Antibody substitutions against ribosome-binding factor A

A proline, followed directly by an aspartate and a leucine, marks a short loop between two strands of ribosome-binding factor A. This target, a bacterial protein that helps the small ribosomal subunit mature, came from the Bacteroidota/Chlorobiota group, and the binder was an antibody Fv. All structures and changes in binding described here were computed, and none was measured.

Target sequence: MSIRTERIAGEIMKALAAPLKRIAEELSAGFITVTEVRVSPDLQTARIYISVFGGRVTPTDVLAHIEEEEAGRLRAQVARSIQLRYAPQLRFYVDDSLDRAQRINALLDSVRPADEAEQGEGGATGEDDA

Starting design: VH: DVQLQESGPSLVKPSQTLSLTCSVTGDSVTSGLWSWIRKFPGNRLEYMGYVFDDGEAYYNPSLKSRISITRDTSKNQYYLDLNSVTTEDTATYYCANAPLQYWGQGTLVTVSA VL: DIVLTQSPATLSVTPGNSVSLSCRASQSIDDMLHWYQQKSHESPRLLIKAASERMSGIPSRFSGSGSGTDFTLSINSVETEDFGMYFCQQLENDPLTFGGGTKLEIK

Predicted starting complex, target first:
């Protein structure tokens, strides 16, 4: 990944924060978080990975709504924000890695030896920040 | 329609600089991404690099000390310079736009004493 | 660099039969793979974008599938105009790289 594609990915992530928050509120979807943006080296495509948590709709339903009802508006907002002559085509994907990480941690906790249950949970978190 | 045409010498001596021009019609070189690709004898393709819409270029690391891709927006052309060529640089050179939908016809460049 | 391995190197087919061409990536590239056709004395032609999106004007007998590391170009009922070289190309990481090609020839 080049420095240029990393900058554009960061700008796209920033530009999507507000409109995705509005969409989450309109759908009662809880939180929609952009977990990763990958811009192709030729700047033609941006892959947007989202996580949906804490709402009444599934991540797949949120993705379908975005692609059917919001895609053009979101691309226009990104294009204005990043000031490129060509905005990359946005493709949205569900990222369930946070949910999988939480399920794996719960499973690991459930198989710990019972004779160590008196020890509280450790203070360290296993969550990676990017 | 977008059309691209390569021009330049067909024979270059070792150690010299290979210089090619791509003339673009039907679109502006300030719009989109403009690439150089070469095809070696034996059908191996190599993506040499491209110039972004703001004039910044990316170069394949295998070539980065020898390659320069530039443009002249007033002529609607972009250029390849490959320094210190050897016989291993003998190839057909193509210019193309991203996503490589429009290609030039290609120009064979032979590097020989 | 991401290495793309195409197989077979040569595929001989009688017109009217169907074929599949393989492209395998050395690491996941999601769906960032293009397919090109190059006939003798012509420039490459983009057939399939992003693993499965057929370009405008490409006959429906061409289709692409796959994601991750394994990709397939399928040609249903090969026609005589389809003979030539086929290349895959990845756009996941710089440097952009091509496969070694598959030659489709008449049996």
């Amino acid at each position: 990944m080049s420095i240029r594609t990393e900058r554009i990915a960061g700008e796209i992530m920033k530009a999507l924060a507000a409109p995705l928050k509005r969409i989450a509120e309109e759908l009662s979807a809880g939180f929609i978080t952009v977990t990763e943006v990958r811009v192709s080296p030729d700047l033609q495509t941006a892959r947007i990975y989202i996580s949906v948590f804490g709402g009444r709709v599934t991540p797949t339903d949120v993705l379908a709504h975005i692609e059917e009802e919001e895609a053009g508006r979101l691309r226009a907002q990104v294009a204005r924000s990043i000031q490129l002559r060509y905005a990359p085509q946005l493709r949205f994907y569900v990222d369930d890695s946070l949910d999988r990480a939480q399920r794996i941690n719960a499973l690991l906790d459930s198989v710990r030896p019972a004779d160590e249950a008196e020890q509280g949970e450790g203070g360290a978190t296993g969550e990676d920040d990017a | 329609d977008v059309q691209l045409q390569e021009s330049g010498p067909s024979l270059v001596k070792p150690s010299q600089t290979l210089s090619l021009t791509c003339s673009v019609t039907g679109d502006s070189v300030t719009s989109g991404l403009w690439s150089w690709i070469r095809k070696f004898p034996g059908n191996r393709l190599e993506y040499m690099g491209y110039v972004f819409d703001d004039g910044e270029a990316y170069y394949n690391p295998s070539l980065k000390s020898r390659i320069s891709i530039t443009r002249d927006t007033s002529k609607n052309q972009y250029y390849l310079d490959l320094n210190s060529v050897t016989t291993e640089d003998t190839a057909t050179y193509y210019c193309a736009n991203a996503p490589l939908q429009y290609w030039g016809q290609g120009t064979l460049v032979t590097v020989s004493a | 660099d991401i290495v793309l391995t195409q197989s077979p190197a040569t595929l001989s087919v009688t017109p009217g039969n169907s074929v599949s061409l393989s492209c395998r990536a050395s690491q996941s590239i999601d769906d960032m793979l293009h397919w090109y056709q190059q006939k003798s004395h012509e420039s490459p032609r983009l057939l399939i974008k992003a693993a499965s999106e057929r370009m405008s004007g490409i006959p429906s007998r061409f289709s692409g599938s796959g994601s991750g590391t394994d990709f397939t170009l399928s040609i249903n009922s090969v026609e005589t105009e389809d003979f030539g070289m086929y290349f895959c190309q990845q756009l996941e990481n710089d440097p952009l790289t091509f496969g070694g090609g598959t030659k489709l020839e008449i049996k």

Heavy-chain residues carry the prefix H:, light-chain residues L:, and target residues none. Numbering runs sequentially along each chain and follows no antibody scheme. The starting design could not be placed reliably on the target.

Trial 1 combined H:D53N in CDR-H2, H:P99L in CDR-H3 and L:L91Q in CDR-L3, and was predicted to bind worse than the start. It removed a negative charge, a rigid proline and a hydrophobic side chain together. Neither design had a dependable pose, so no contact explained the loss.

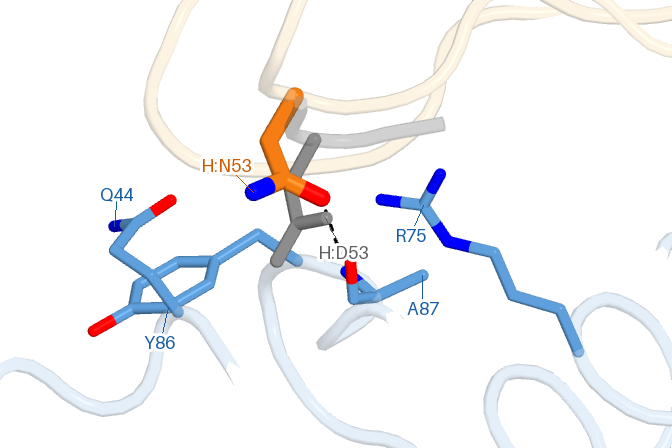
H:D53N near target Q44, R75, Y86 and A87, with the old binder laid onto the new pose, the old side chain gray, the new one orange and target residues blue. Each close-up shows one of several predicted models, with close polar atoms joined by dashes; only those that persist from model to model count as bonds in the text.

In trial 2, H:S31D in CDR-H1, H:F52E in CDR-H2 and H:A98M in CDR-H3 decreased predicted affinity. The target is rich in arginine, but these added acids did not settle the antibody onto it, and the individual effects could not be separated.

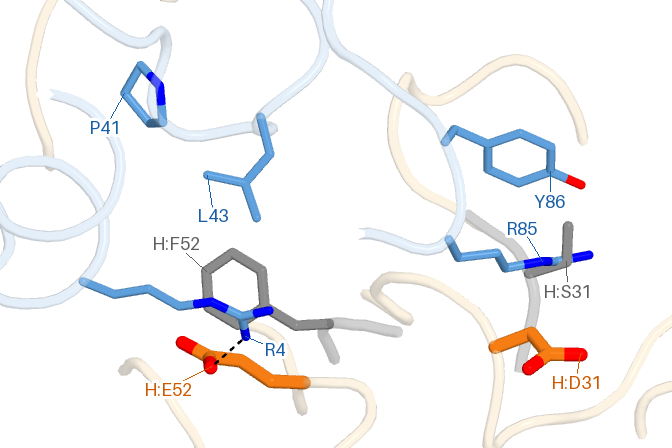
H:F52E and H:S31D with target R4, P41, L43, R85 and Y86.

Trial 3 introduced H:S31L and H:L33R in CDR-H1 along with H:F52V, and was also predicted to bind worse. An extra positive charge might be unwelcome on such a basic target, but with the pose still unresolved this was only a guess.

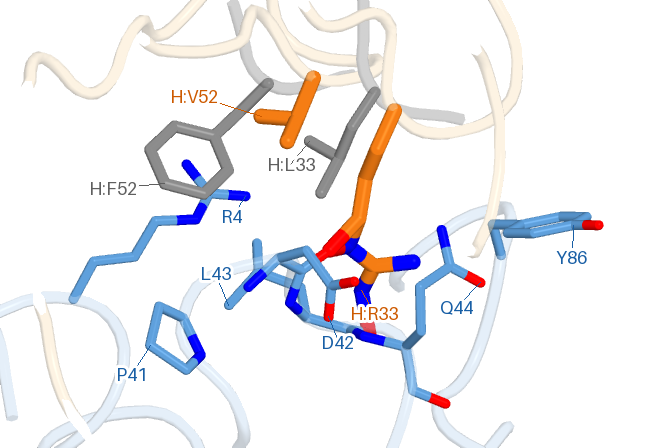
H:L33R and H:F52V with target R4, P41, D42, L43, Q44 and Y86.

Trial 4 made the single substitution L:L96W in CDR-L3, and predicted affinity decreased. The bulky indole suited this position less well than leucine, although there were no trustworthy contacts to show why. The starting design remained the best so far.

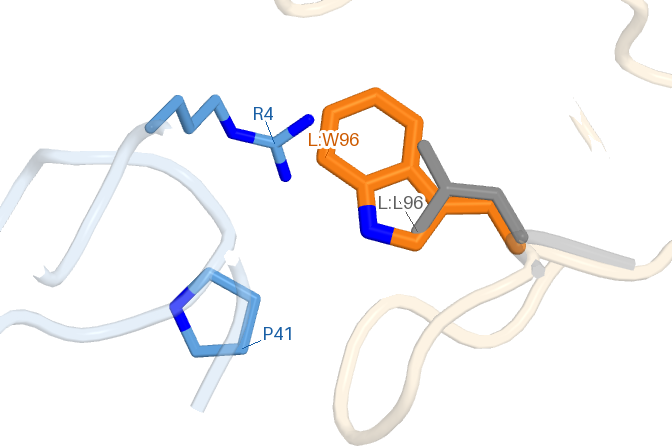
L:L96W beside target R4 and P41, with the old binder laid onto the new pose.

Trial 5 paired H:A57T in CDR-H2 with L:L91T and was predicted to bind better. A defined pose emerged, in which L:T91 rested against D42 while H:T57 made no consistent contact with the target. Threonine is shorter and more polar than leucine, and plausibly fitted better beside an aspartate. That made L:T91 the likelier contributor, but neither substitution was tested alone. Both were carried forward.

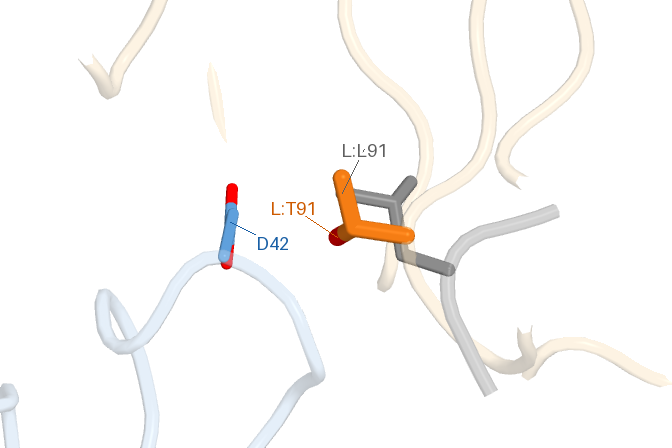
L:L91T beside target D42.

With H:D53Y in trial 6, predicted affinity increased again. The aspartate had formed a salt bridge with R4, in the target's first helix. The tyrosine hydrogen-bonded to that arginine and also lay against L84. An aromatic ring with a polar tip can serve a place where a charged and a hydrophobic side chain sit together, which may have outweighed the lost charge pair. H:Y53 joined the best design so far.

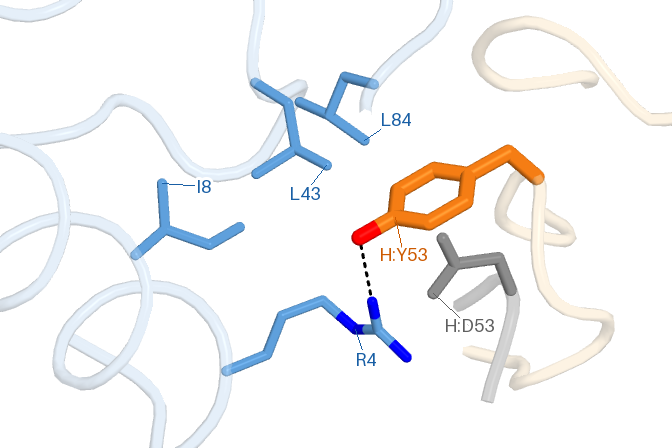
H:D53Y among target R4, I8, L43 and L84.

Trial 7 tested H:L33E alone, and the variant was predicted to bind far worse. The leucine had been in contact with D42, and with glutamate the antibody no longer held a reliable pose. In this arrangement the new carboxylate would probably have faced the target's aspartate, replacing a close fit with repulsion. The leucine stayed.

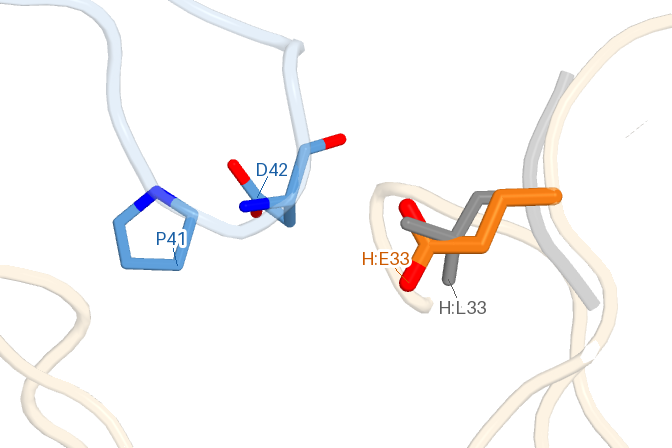
H:L33E near target P41 and D42, with the variant laid onto the earlier design's pose.

In trial 8, the framework substitution L:K49R together with L:L96V caused a large decrease in predicted affinity. L:K49 had hydrogen-bonded to Q89 and L:L96 had leaned on P41, and the variant's pose became uncertain. Both substitutions preserved chemical class but altered shape: arginine has a broader tip than lysine, and valine has less reach than leucine. Taken with trial 4, this suggested that leucine was a good size for L:96, though the arginine could have caused the loss here.

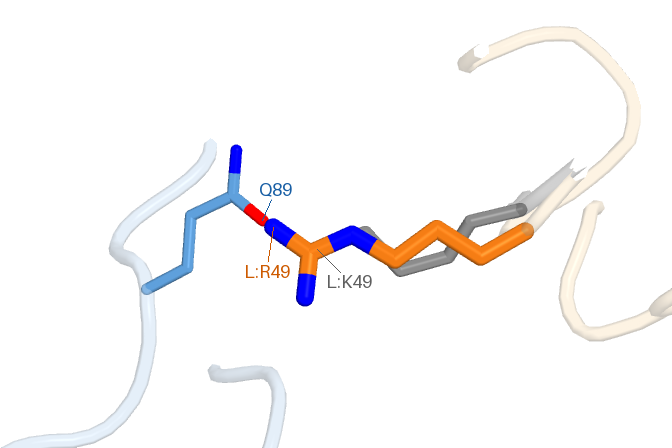
L:K49R near target Q89, with the variant laid onto the earlier design's pose.

Trial 9 brought together H:Y58E in CDR-H2, H:A98I and the CDR-L3 substitution L:D94W, and was predicted to bind better. H:A98 had touched Q44, and the larger isoleucine reached D42 as well. L:W94 met P41 as the aspartate had, but offered a flat aromatic face, a common partner for proline rings. H:E58 grazed M1 and S2, where the tyrosine had made no lasting contact. Elsewhere, H:L33 shifted from D42 to L43, L:D30 lost a salt bridge with R38, and L:D31 lost a hydrogen bond to Y93. Better nonpolar contact with the proline loop may have paid for those losses, although no substitution could be credited individually. All three were kept.

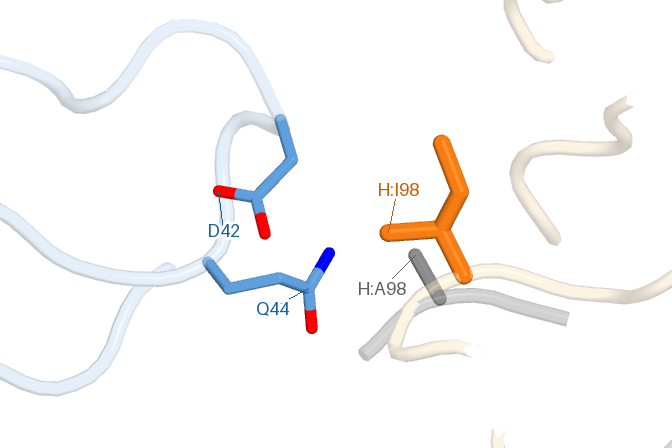
H:A98I with target D42 and Q44.

Predicted affinity decreased with H:E58S in trial 10. The glutamate had brushed M1 and S2, whereas the serine only brushed M1. So faint a contact hardly explained the result, though the negative charge may have helped at a distance near the target's basic amino-terminal end. H:E58 was retained.

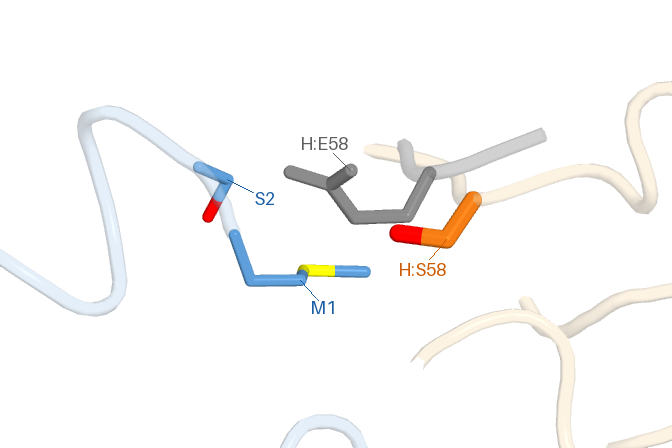
H:E58S near target M1 and S2.

Trial 11 combined H:E56K in CDR-H2 with L:E92D in CDR-L3 and left predicted affinity about the same. The charge reversal cost H:56 its salt bridge with R4, which the lysine scarcely reached. L:D92 kept the glutamate's salt bridge with R47 and added one with R38, plus a backbone hydrogen bond to R47. L:D30 and L:D31 also gained hydrogen bonds to Y49 and Y93, respectively. Light-chain gains may have offset a heavy-chain loss, and the pair was not adopted.

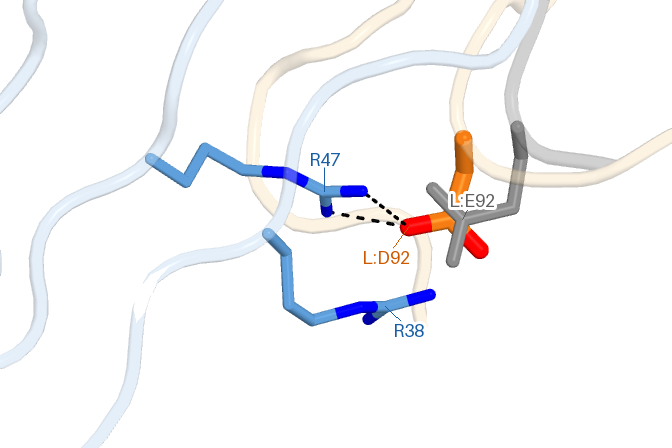
L:E92D with target R38 and R47.

Trial 12 made the reversions H:Y53D and L:W94D along with H:E58F, and was predicted to bind about as well as the best design so far. H:D53 traded the tyrosine's contact with L84 for a salt bridge with R4, while H:E56 lost its own bridge to that arginine. L:D94 still met P41, and H:F58 made no regular contact. In addition, H:D27 gained a hydrogen bond to Y86, H:D54 came against R4, and H:L33 touched D42 again. The interface seemed able to rearrange around these changes, so neither H:Y53 nor L:W94 looked indispensable. The variant was set aside.

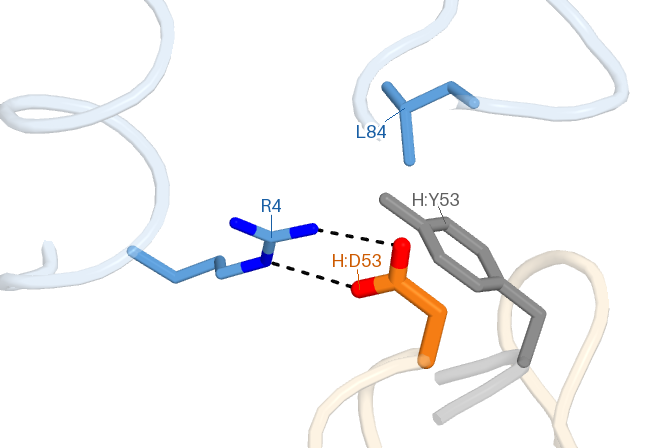
H:Y53D with target R4 and L84.

The trial 13 variant, carrying L:K49E and L:T91S, was predicted to bind worse. L:K49 had by then been only marginally in contact with Q89, and the glutamate lost even that. L:T91 had sat firmly against D42, whereas serine merely skimmed S40, P41 and D42. Threonine's methyl group may have filled space that serine left open, but the charge reversal could also have contributed. Neither substitution was kept.

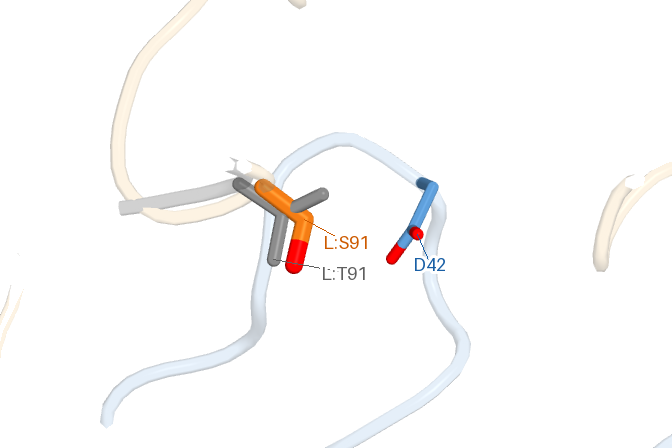
L:T91S beside target D42.

In trial 14, H:F52S and the CDR-L1 substitution L:D31Q made no appreciable difference to predicted affinity. The phenylalanine had lain against R4 and L43, and the serine hydrogen-bonded to R4 instead. L:Q31 replaced the aspartate's salt bridge to R91 with a hydrogen bond, and L:D30 moved against R47. Both arginines kept a partner, which may explain why the changes were tolerated. The best design so far was unchanged.

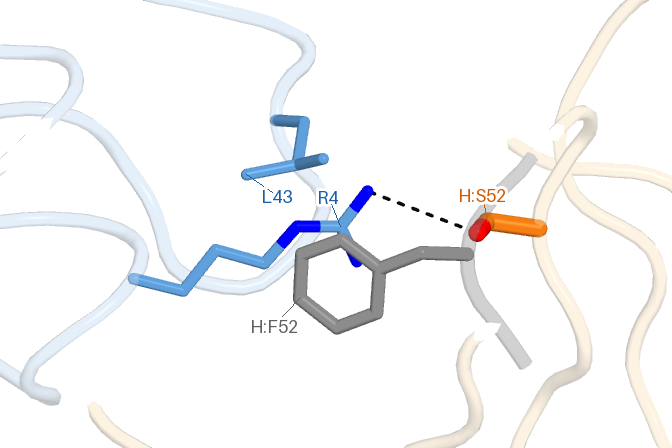
H:F52S with target R4 and L43.

With L:N93K in CDR-L3, trial 15 left predicted affinity essentially where it was. Asparagine and lysine both made only glancing contact with P41, so this side chain probably contributed little. The asparagine remained.

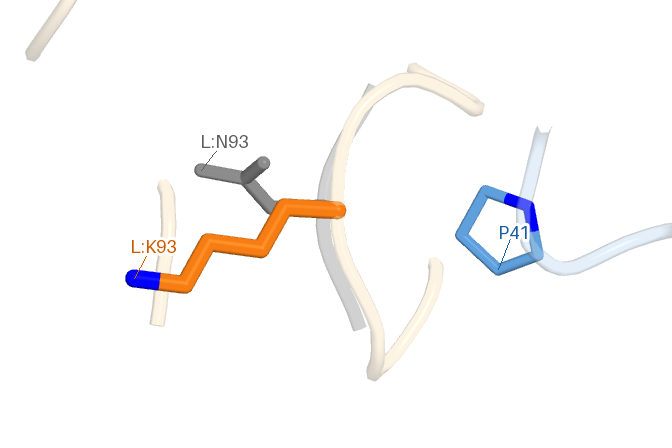
L:N93K near target P41.

Trial 16 combined H:L33E with H:F52I, and predicted affinity increased. H:L33 had rested on L43, but the glutamate lay along L84 and R85 and hydrogen-bonded to the backbone of R85. H:I52 kept the phenylalanine's contact with R4 and gave up L43, which H:Y50 took over. H:D27 gained a salt bridge with R85 and H:Y53 reached Q83, while H:I98 left D42 and Q44.

H:L33E alone had been predicted to bind far worse in trial 7, when H:33 faced D42. Here the glutamate had a backbone partner beside a basic residue. The trial 9 substitutions, the smaller side chain at H:52, or both may have allowed that placement. Both new substitutions were kept.

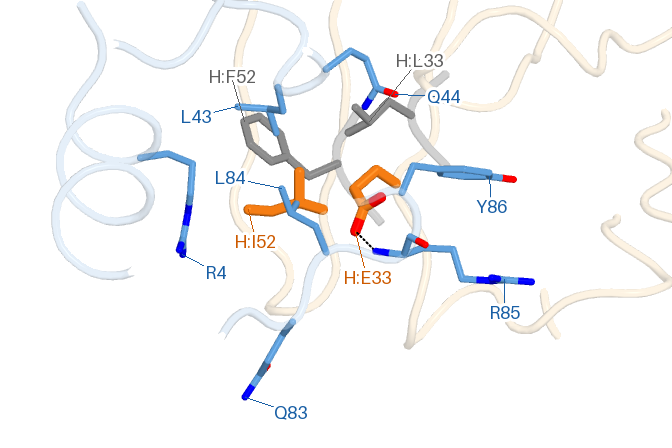
H:L33E and H:F52I with target R4, L43, Q44, Q83, L84, R85 and Y86.

The trial 16 design was the best overall. It had a confidently modelled interface and was predicted to bind far better than the start, carrying H:L33E, H:F52I, H:D53Y, H:A57T, H:Y58E, H:A98I, L:L91T and L:D94W.

Final design: VH: DVQLQESGPSLVKPSQTLSLTCSVTGDSVTSGEWSWIRKFPGNRLEYMGYVIYDGETEYNPSLKSRISITRDTSKNQYYLDLNSVTTEDTATYYCANIPLQYWGQGTLVTVSA VL: DIVLTQSPATLSVTPGNSVSLSCRASQSIDDMLHWYQQKSHESPRLLIKAASERMSGIPSRFSGSGSGTDFTLSINSVETEDFGMYFCQQTENWPLTFGGGTKLEIK

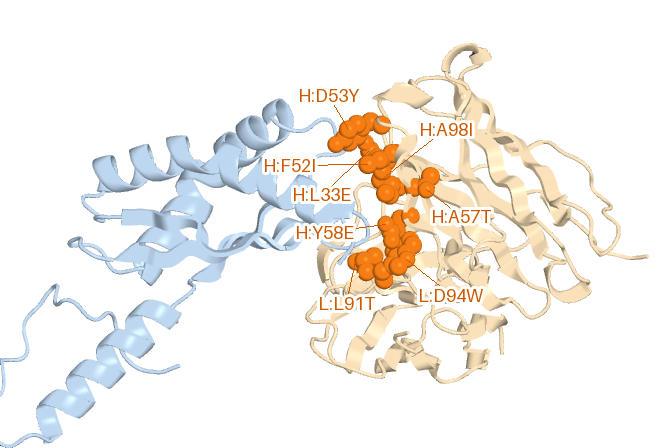
The whole final complex, with the target pale blue, the binder pale orange and side chains that differ from the start shown as orange spheres.

For this target, the predictions favored a close, largely uncharged fit around the loop from P41 to Q44. L:W94 and L:L96 covered P41, L:T91 and L:L96 met D42, and H:Y50 and H:I98 lay against L43, with H:Y50 also hydrogen-bonding to the P41 backbone. On the loop from Q83 to Y86 they favored mixed polar and nonpolar contact, supplied by H:Y53 at Q83 and L84, H:E33 at L84 and R85, and H:N97 and H:P99 at Y86. Acids met the surrounding arginines: H:E56 at R4 and R7, H:D27 at R85, L:D30 and L:E92 at R47, and L:D31 at R91. Several of these positions were never varied alone, and some salt bridges could be traded for other contacts.

The predictions argued against glutamate at H:33 in a pose that directed it at D42, against tryptophan at L:96 and against serine at H:58. With less certainty, they also disfavored shrinking L:T91 or L:L96 and replacing L:K49. Negative charge was favored where it had an arginine or a backbone donor to meet, so its value depended on the pose and the neighboring residues.